# Editing a minibinder against a barstar family protein

The surface covered by this 91-residue minibinder took in the first helix of a Mycobacteriales barstar family protein, along with a later helix, a β-strand and the C-terminal tail. The binder's extended N-terminal segment ran along the strand, its first helix lay against the target's first helix, and its second helix met the tail.

Target sequence: MSALRARLQDTGYVVRDVRAAKMTTVAGVFDEFAAALQFPFYFGENKDAFDECLADLDDFVGLAFGYVVMVRDAELLLAAEPQQRVWFFDAMDCAARVWAARPTPIAFRVVLQGVPARIRQGFSGEDLPTLRLPS

Starting binder: SLPVKFQVQMPKGIPPSIPDVILYLFKLIDIVEEIAEKKNLSDDEIKKLVKEFVEVNSEVVKKIFGPFGITSDDVIDIIIKIVLEDKRKKQ

The two are predicted to dock like this:
């Protein structure tokens, strides 16, 4: 895992970890992202402000080849408010579209760690490629 | 096969880009290197592992690398080269 981070960073990625155990509610998502992505002190801690900050990452963590948010223990993400998972992934898609629309497109991606294949509730990754280990 | 260790959330309606190719390539290498180190695999065992790993994940490889004309054989060759080079540097 540390080698992956180093390779991404050497390529020009900004890589930040967020802990789903701290993000079981929307309020927890705001706090964890604000800390990890260095949102400004005036961040209003609402969904509109969240979207706005995700579009301004170059002001906070610098311009990058890509931004990667690694979600640890992802099965816990919004576990206290599972209906909000649709909102979360829509917000991630919105951020990805904003960065892709730049004259020189920049990747914004969320990497979920620890989601078992059988847990599908509210996760919009059903079309996402899955990795399997050989037997 | 074992469950997914990680999953990249790809946005709807945005095709894979070069950053995605690089992200997935580095993750594939990371997984292979982890297994090879833990099991103290020989060079030949690493080559076999990489071939099996890419084959098991052929749908991911096609989806991410295919739009850029990068075949499964290309991915296998690249991973083997990097993993063996990294192994030599550790000695």
């Amino acid at each position: 895992m540390s080698a992956l981070r180093a390779r991404l960073q050497d390529t020009g990625y900004v890589v930040r970890d967020v802990r789903a155990a701290k993000m079981t509610t929307v309020a927890g998502v705001f706090d964890e992202f604000a800390a990890a992505l260095q949102f400004p002190f005036y961040f209003g801690e609402n969904k509109d402000a969240f979207d706005e900050c995700l579009a301004d990452l170059d002001d906070f963590v610098g311009l990058a080849f890509g931004y990667v948010v690694m979600v640890r223990d992802a099965e816990l993400l919004l576990a206290a408010e599972p209906q909000q998972r649709v909102w979360f992934f829509d917000a991630m898609d919105c951020a990805a579209r904003v960065w892709a629309a730049r004259p020189t497109p920049i990747a914004f991606r969320v990497v979920l760690q620890g989601v078992p294949a059988r847990i599908r509730q509210g996760f919009s990754g059903e079309d996402l490629p899955t990795l399997r280990l050989p037997s | 096969s074992l469950p997914v260790k990680f999953q990249v959330q790809m946005p709807k309606g945005i095709p894979p880009s070069i950053p995605d190719v690089i992200l997935y390539l580095f993750k594939l290498i990371d997984i292979v290197e982890e297994i090879a180190e833990k099991k103290n695999l020989s060079d030949d065992e690493i080559k076999k592992l990489v071939k099996e790993f890419v084959e098991v994940n052929s749908e991911v490889v096609k989806k991410i690398f295919g739009p850029f004309g990068i075949t499964s054989d290309d991915v296998i060759d690249i991973i083997i080269k990097i993993v063996l080079e990294d192994k030599r540097k550790k000695q």

All structures were predicted, and the binding outcomes were computed from them rather than measured. Each mutant carried one binder edit and was compared with the incumbent, the best design up to that point.

## 1. Mutant L2N

L2N gave a large predicted gain and became the incumbent. Near the binder's N-terminus, leucine had packed against target L133, whereas asparagine made a backbone-to-backbone hydrogen bond with it. Binder K5 also paired with the backbone of target G114, suggesting that the whole segment had seated better.

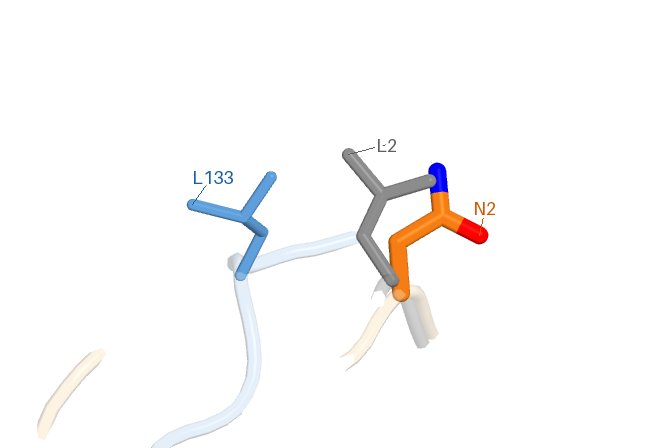
L2N beside target L133, with the old side chain gray, the new one orange and target residues blue. Throughout, dashed lines are the polar contacts of just the one model drawn; only those that persist from model to model count as bonds in the text.

## 2. Mutant Q7I

Computed binding went down sharply with Q7I. In the same segment, isoleucine kept the backbone bond to target L112 and added packing on L112, V115, R120 and F123. However, binder N2 and V4 lost their backbone bonds to the target's tail, which probably outweighed the extra packing.

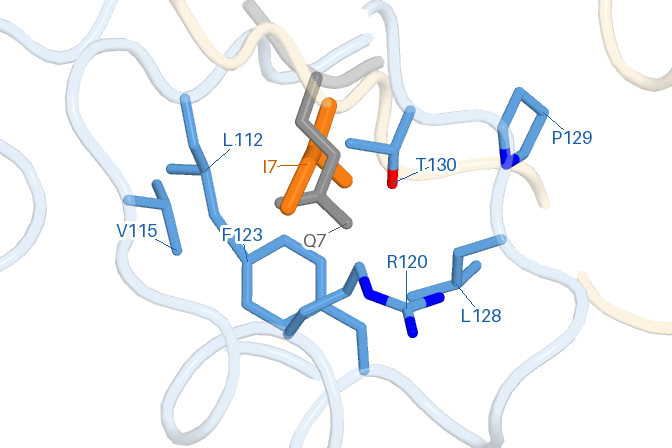
Q7I among target L112, V115, R120, F123 and L128.

## 3. Mutant M10F

M10F was expected to be a weaker binder. The loop methionine had rested on target P129, while phenylalanine lay on L128 and paired with the E126 backbone. Binder Y24 and K63 also lost contact with P129, so the rigid ring may have displaced the tail.

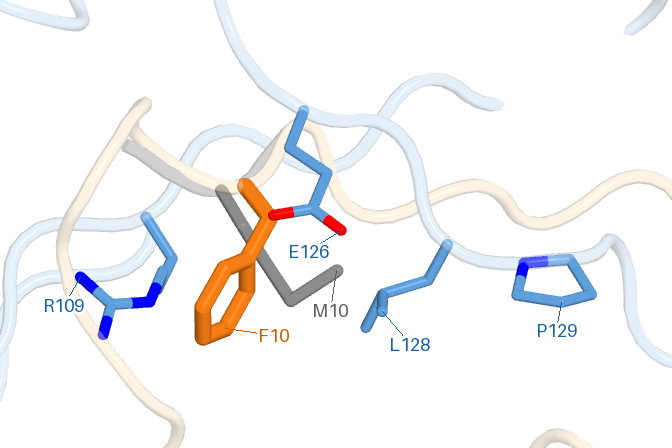
M10F with target E126, L128 and P129.

## 4. Mutant D30F

D30F was predicted to destabilize the complex severely. The aspartate, in the binder's first helix, had only grazed target A3 and L4. Phenylalanine settled against target M1, but binder N2 and V4 lost their backbone bonds to the tail, perhaps because accommodating the ring shifted the binder.

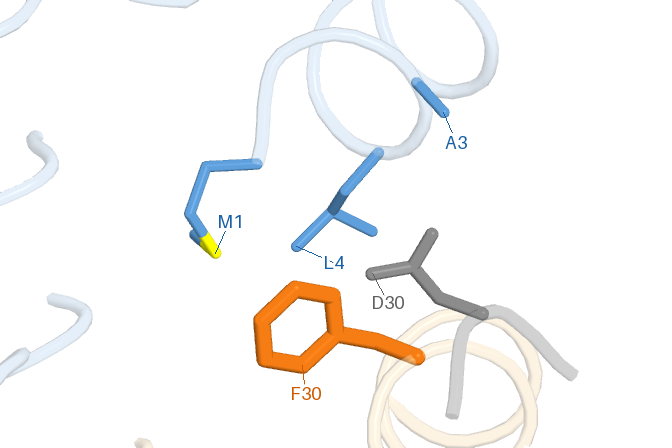
D30F near target M1, A3 and L4.

## 5. Mutant V56P

A large predicted loss followed V56P. Valine in the binder's second helix had packed against target R132, whereas proline found no lasting contact, and binder V4 also came away from R132. Proline lacks the amide hydrogen a helix needs and probably distorted this support for the tail.

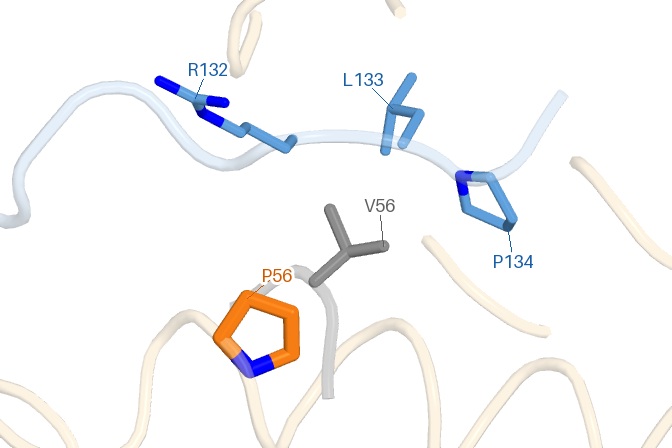
V56P alongside target R132, L133 and P134.

## 6. Mutant E33R

With E33R, predicted affinity was far lower. Glutamate in the binder's first helix had formed a salt bridge with target R7. Arginine put a second positive charge there, presumably turning attraction into repulsion, and binder N2 also lost its bond to target L133.

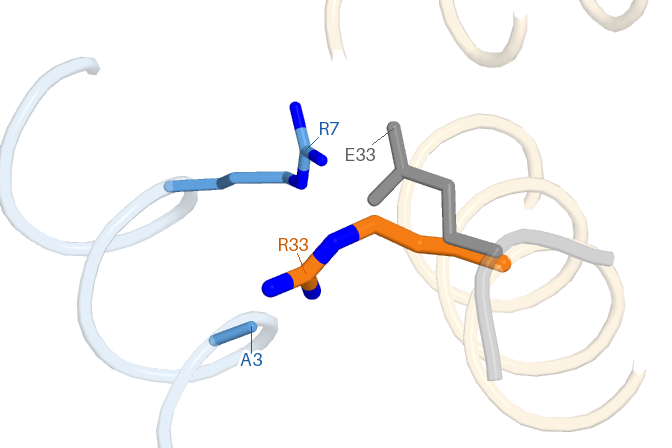
E33R with target A3 and R7.

## 7. Mutant N57W

Computed binding went down with N57W. This second-helix position kept its packing on target L131 and a hydrogen bond to the R132 backbone, but no longer packed on R132. Binder N2 and V4 lost their backbone pairing, suggesting that the indole crowded their approach to the tail.

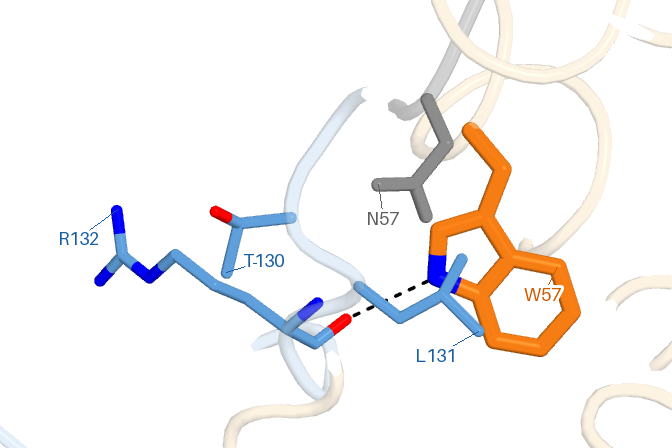
N57W against target T130, L131 and R132.

## 8. Mutant D20Q

D20Q brought a large predicted loss. Aspartate, early in the binder's first helix, had made a salt bridge with R109 on the target's strand. With the longer, neutral glutamine, the complex could not be modelled confidently, suggesting that this pair helped position the binder.

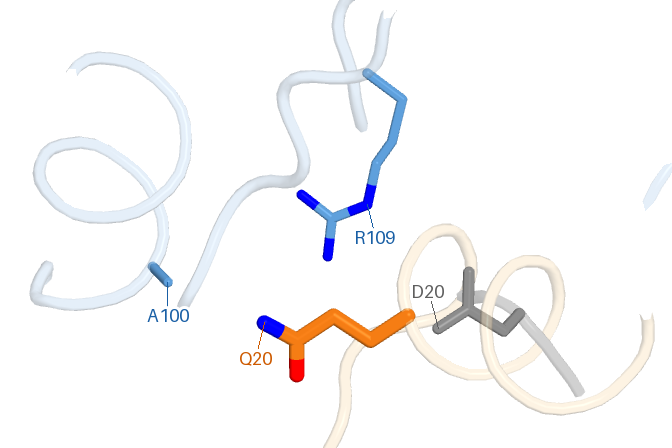
D20Q with target A100 and R109.

## 9. Mutant L23V

L23V was expected to be a much weaker binder. From the first helix, leucine had reached target L8, V68 and R109. The mutant had no reliable placement, but valine is shorter and less suited to helices, and probably left this largely hydrophobic patch underfilled.

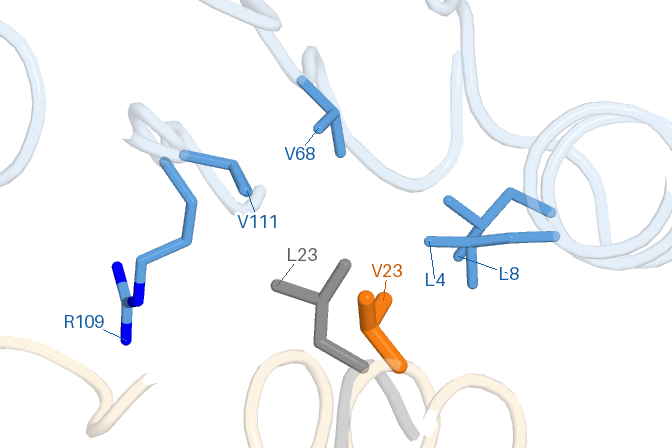
L23V laid onto the incumbent's pose, near target L8, V68 and R109.

## 10. Mutant D20N

Predicted affinity was far lower for D20N, and the binding mode was again uncertain. Asparagine is nearly the same shape as aspartate but cannot form a salt bridge with target R109. Matching the size without the charge was apparently insufficient.

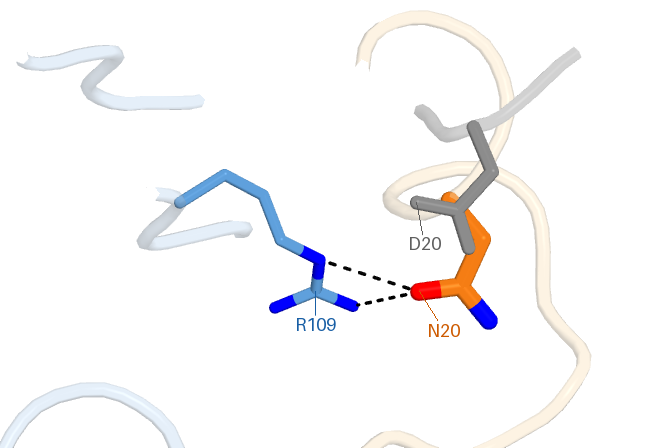
D20N beside target R109.

## 11. Mutant P19Q

P19Q was predicted to stabilize the complex and became the incumbent, retaining L2N. Near the start of the binder's first helix, proline had packed on target Y13 and A107. Glutamine kept both contacts and added packing on F65, a bond from its own backbone to Y13, and a hydrogen bond to the F65 backbone. Its amide seemed well suited to this partly polar site.

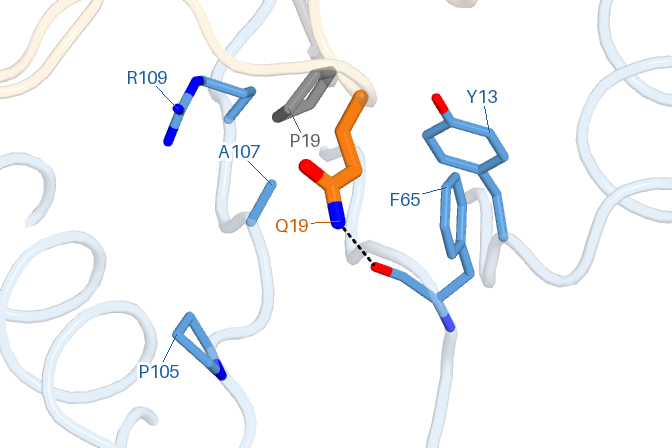
P19Q among target Y13, F65 and A107.

## 12. Mutant I29D

I29D sent computed binding steeply down and left no trustworthy model of the complex. The isoleucine had made only marginal contact with target R7, so the contacts explained little. Aspartate may have disturbed the binder's first helix or its internal packing.

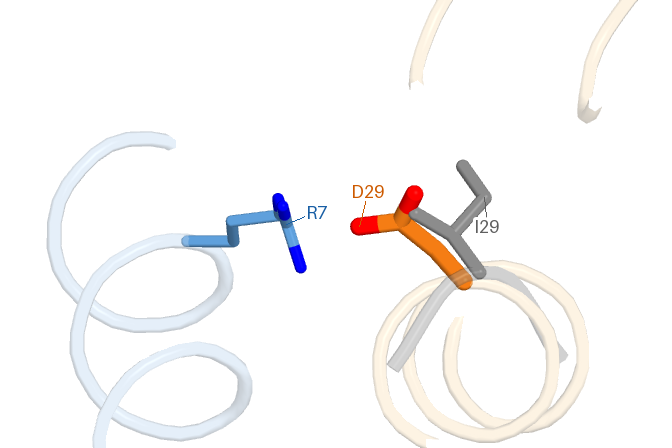
I29D laid onto the incumbent's pose, near target R7.

## 13. Mutant D20E

D20E produced a large predicted loss, with no dependable binding geometry. Glutamate kept the negative charge but carried it one methylene farther out. Together with the two neutral replacements, this suggested that the salt bridge to target R109 needed both aspartate's charge and its short reach.

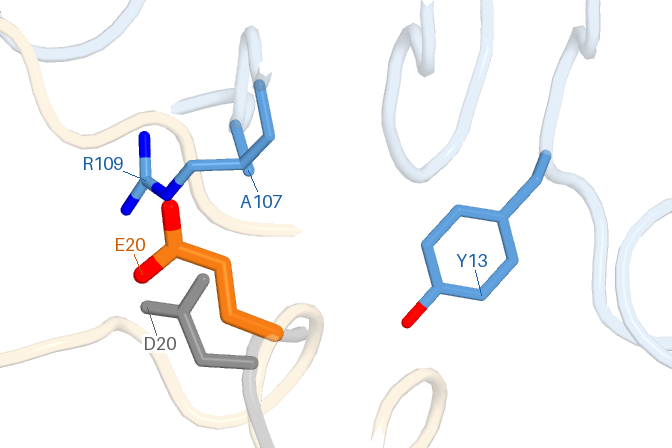
D20E laid onto the incumbent's pose, with target Y13, A107 and R109.

## 14. Mutant Q19M

Q19M was predicted to destabilize the complex strongly. Methionine stayed on target Y13 and A107 and reached G66, V68 and R109, but both hydrogen bonds disappeared, and binder I22 left target T11 and F65. As with proline, nonpolar packing seemed a poor substitute for glutamine's bonding.

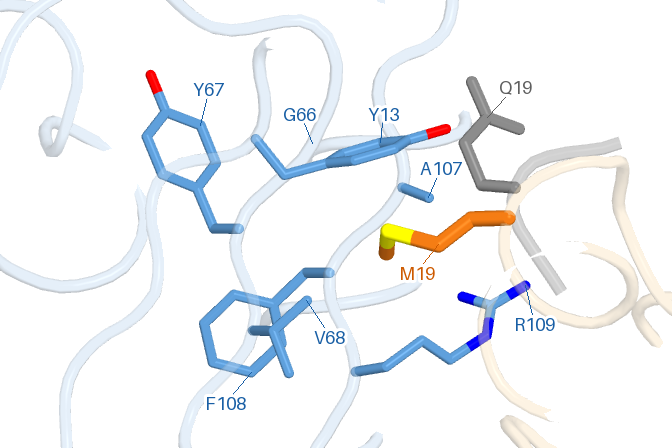
Q19M among target Y13, G66, V68, A107 and R109.

## 15. Mutant F53W

F53W was expected to be a far weaker binder. Phenylalanine in the second helix had packed on target L133 and P134, while tryptophan met R132 and P134. Binder N2 and V4 lost their backbone bonds, as with N57W, again suggesting little spare room beside the tail.

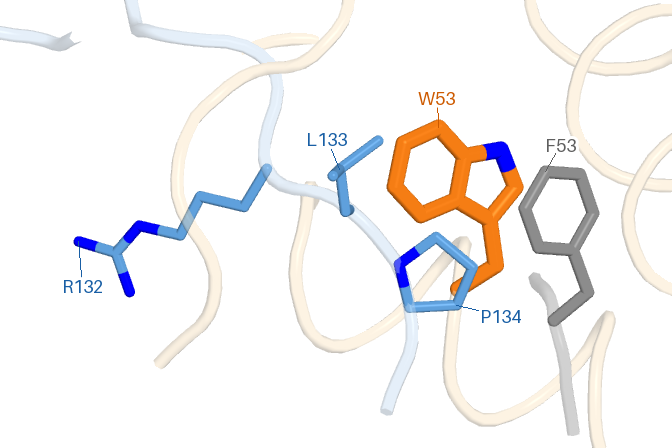
F53W against target R132, L133 and P134.

## 16. Mutant I14E

Computed binding dropped heavily with I14E, and the binder could not be placed with confidence. The loop isoleucine had merely brushed target R97 and A100, too little to explain the result. Although glutamate could in principle pair with arginine, the loop may have needed a hydrophobic residue to hold its shape.

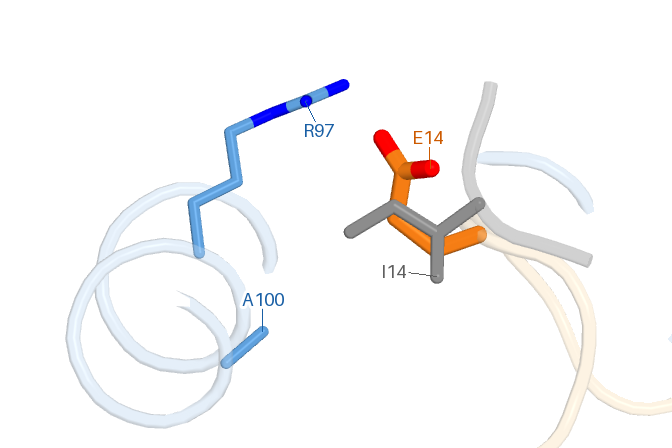
I14E laid onto the incumbent's pose, near target R97 and A100.

## 17. Mutant D30P

D30P gave a large predicted loss and no convincing model of the complex. Aspartate had packed against target L4 in the incumbent. Proline probably disrupted the binder's first helix, although the earlier result with phenylalanine suggested that this position was sensitive to more than helix breaking.

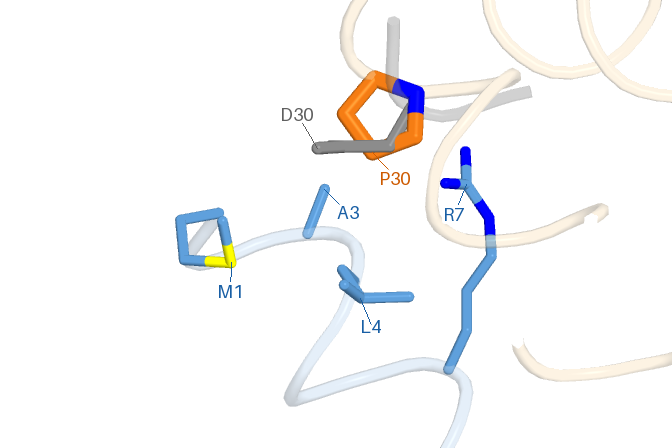
D30P laid onto the incumbent's pose, near target M1, A3, L4 and R7.

## 18. Mutant Q9I

Predicted affinity was higher with Q9I, which became the incumbent. In the extended segment, glutamine had touched target F89, F123 and G125 and hydrogen-bonded to the F89 backbone. Isoleucine gave up that bond but kept the backbone pairing with V110 and packed on F89, M92, V110 and L112. Binder M10 also gained a backbone bond to target D127. A β-branched hydrophobe plausibly suited both the extended backbone and this nonpolar pocket.

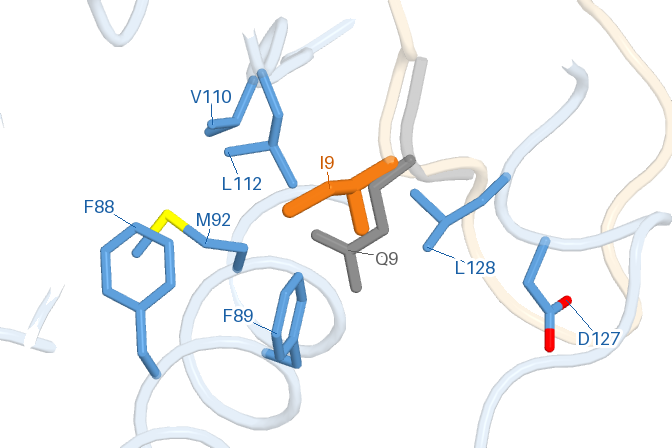
Q9I among target F89, M92, V110 and L112.

## What the target wants from a binder

The best design overall was L2N/Q9I/P19Q, a large predicted gain over the start, with a confidently modelled interface.

Final binder: SNPVKFQVIMPKGIPPSIQDVILYLFKLIDIVEEIAEKKNLSDDEIKKLVKEFVEVNSEVVKKIFGPFGITSDDVIDIIIKIVLEDKRKKQ

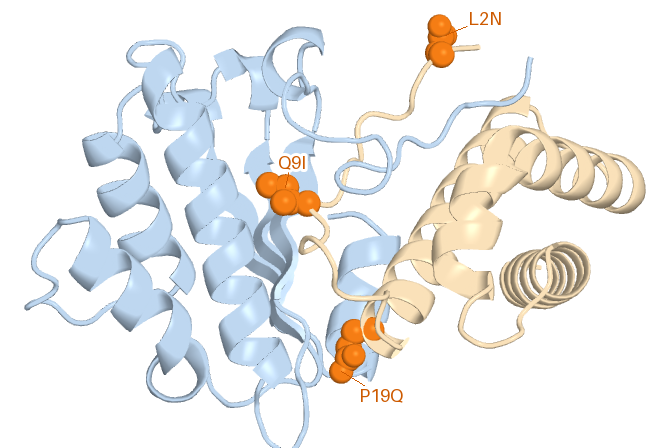
The final complex, with the target pale blue, the binder pale orange and the side chains that differ from the start as orange spheres.

The predictions favored an extended binder segment whose backbone paired with the target: N2 and V4 with L133 and L131 on the tail, and Q7 and I9 with L112 and V110 on the strand. Isoleucine was preferred at binder position 9, facing a hydrophobic pocket, but not at position 7.

On the binder's first helix, they favored a hydrogen-bonding glutamine at 19, aspartate specifically at 20 for target R109, leucine's reach at 23, and a negative charge at 33 for target R7. On the second helix, F53, V56 and N57 were each preferred to the replacement tried against the tail.

The edits to avoid, by these predictions, were larger aromatics at binder positions 10, 30, 53 and 57, helical prolines at 30 and 56, and acids replacing I14 or I29. Added packing did not pay when the backbone pairing with the target's tail was lost.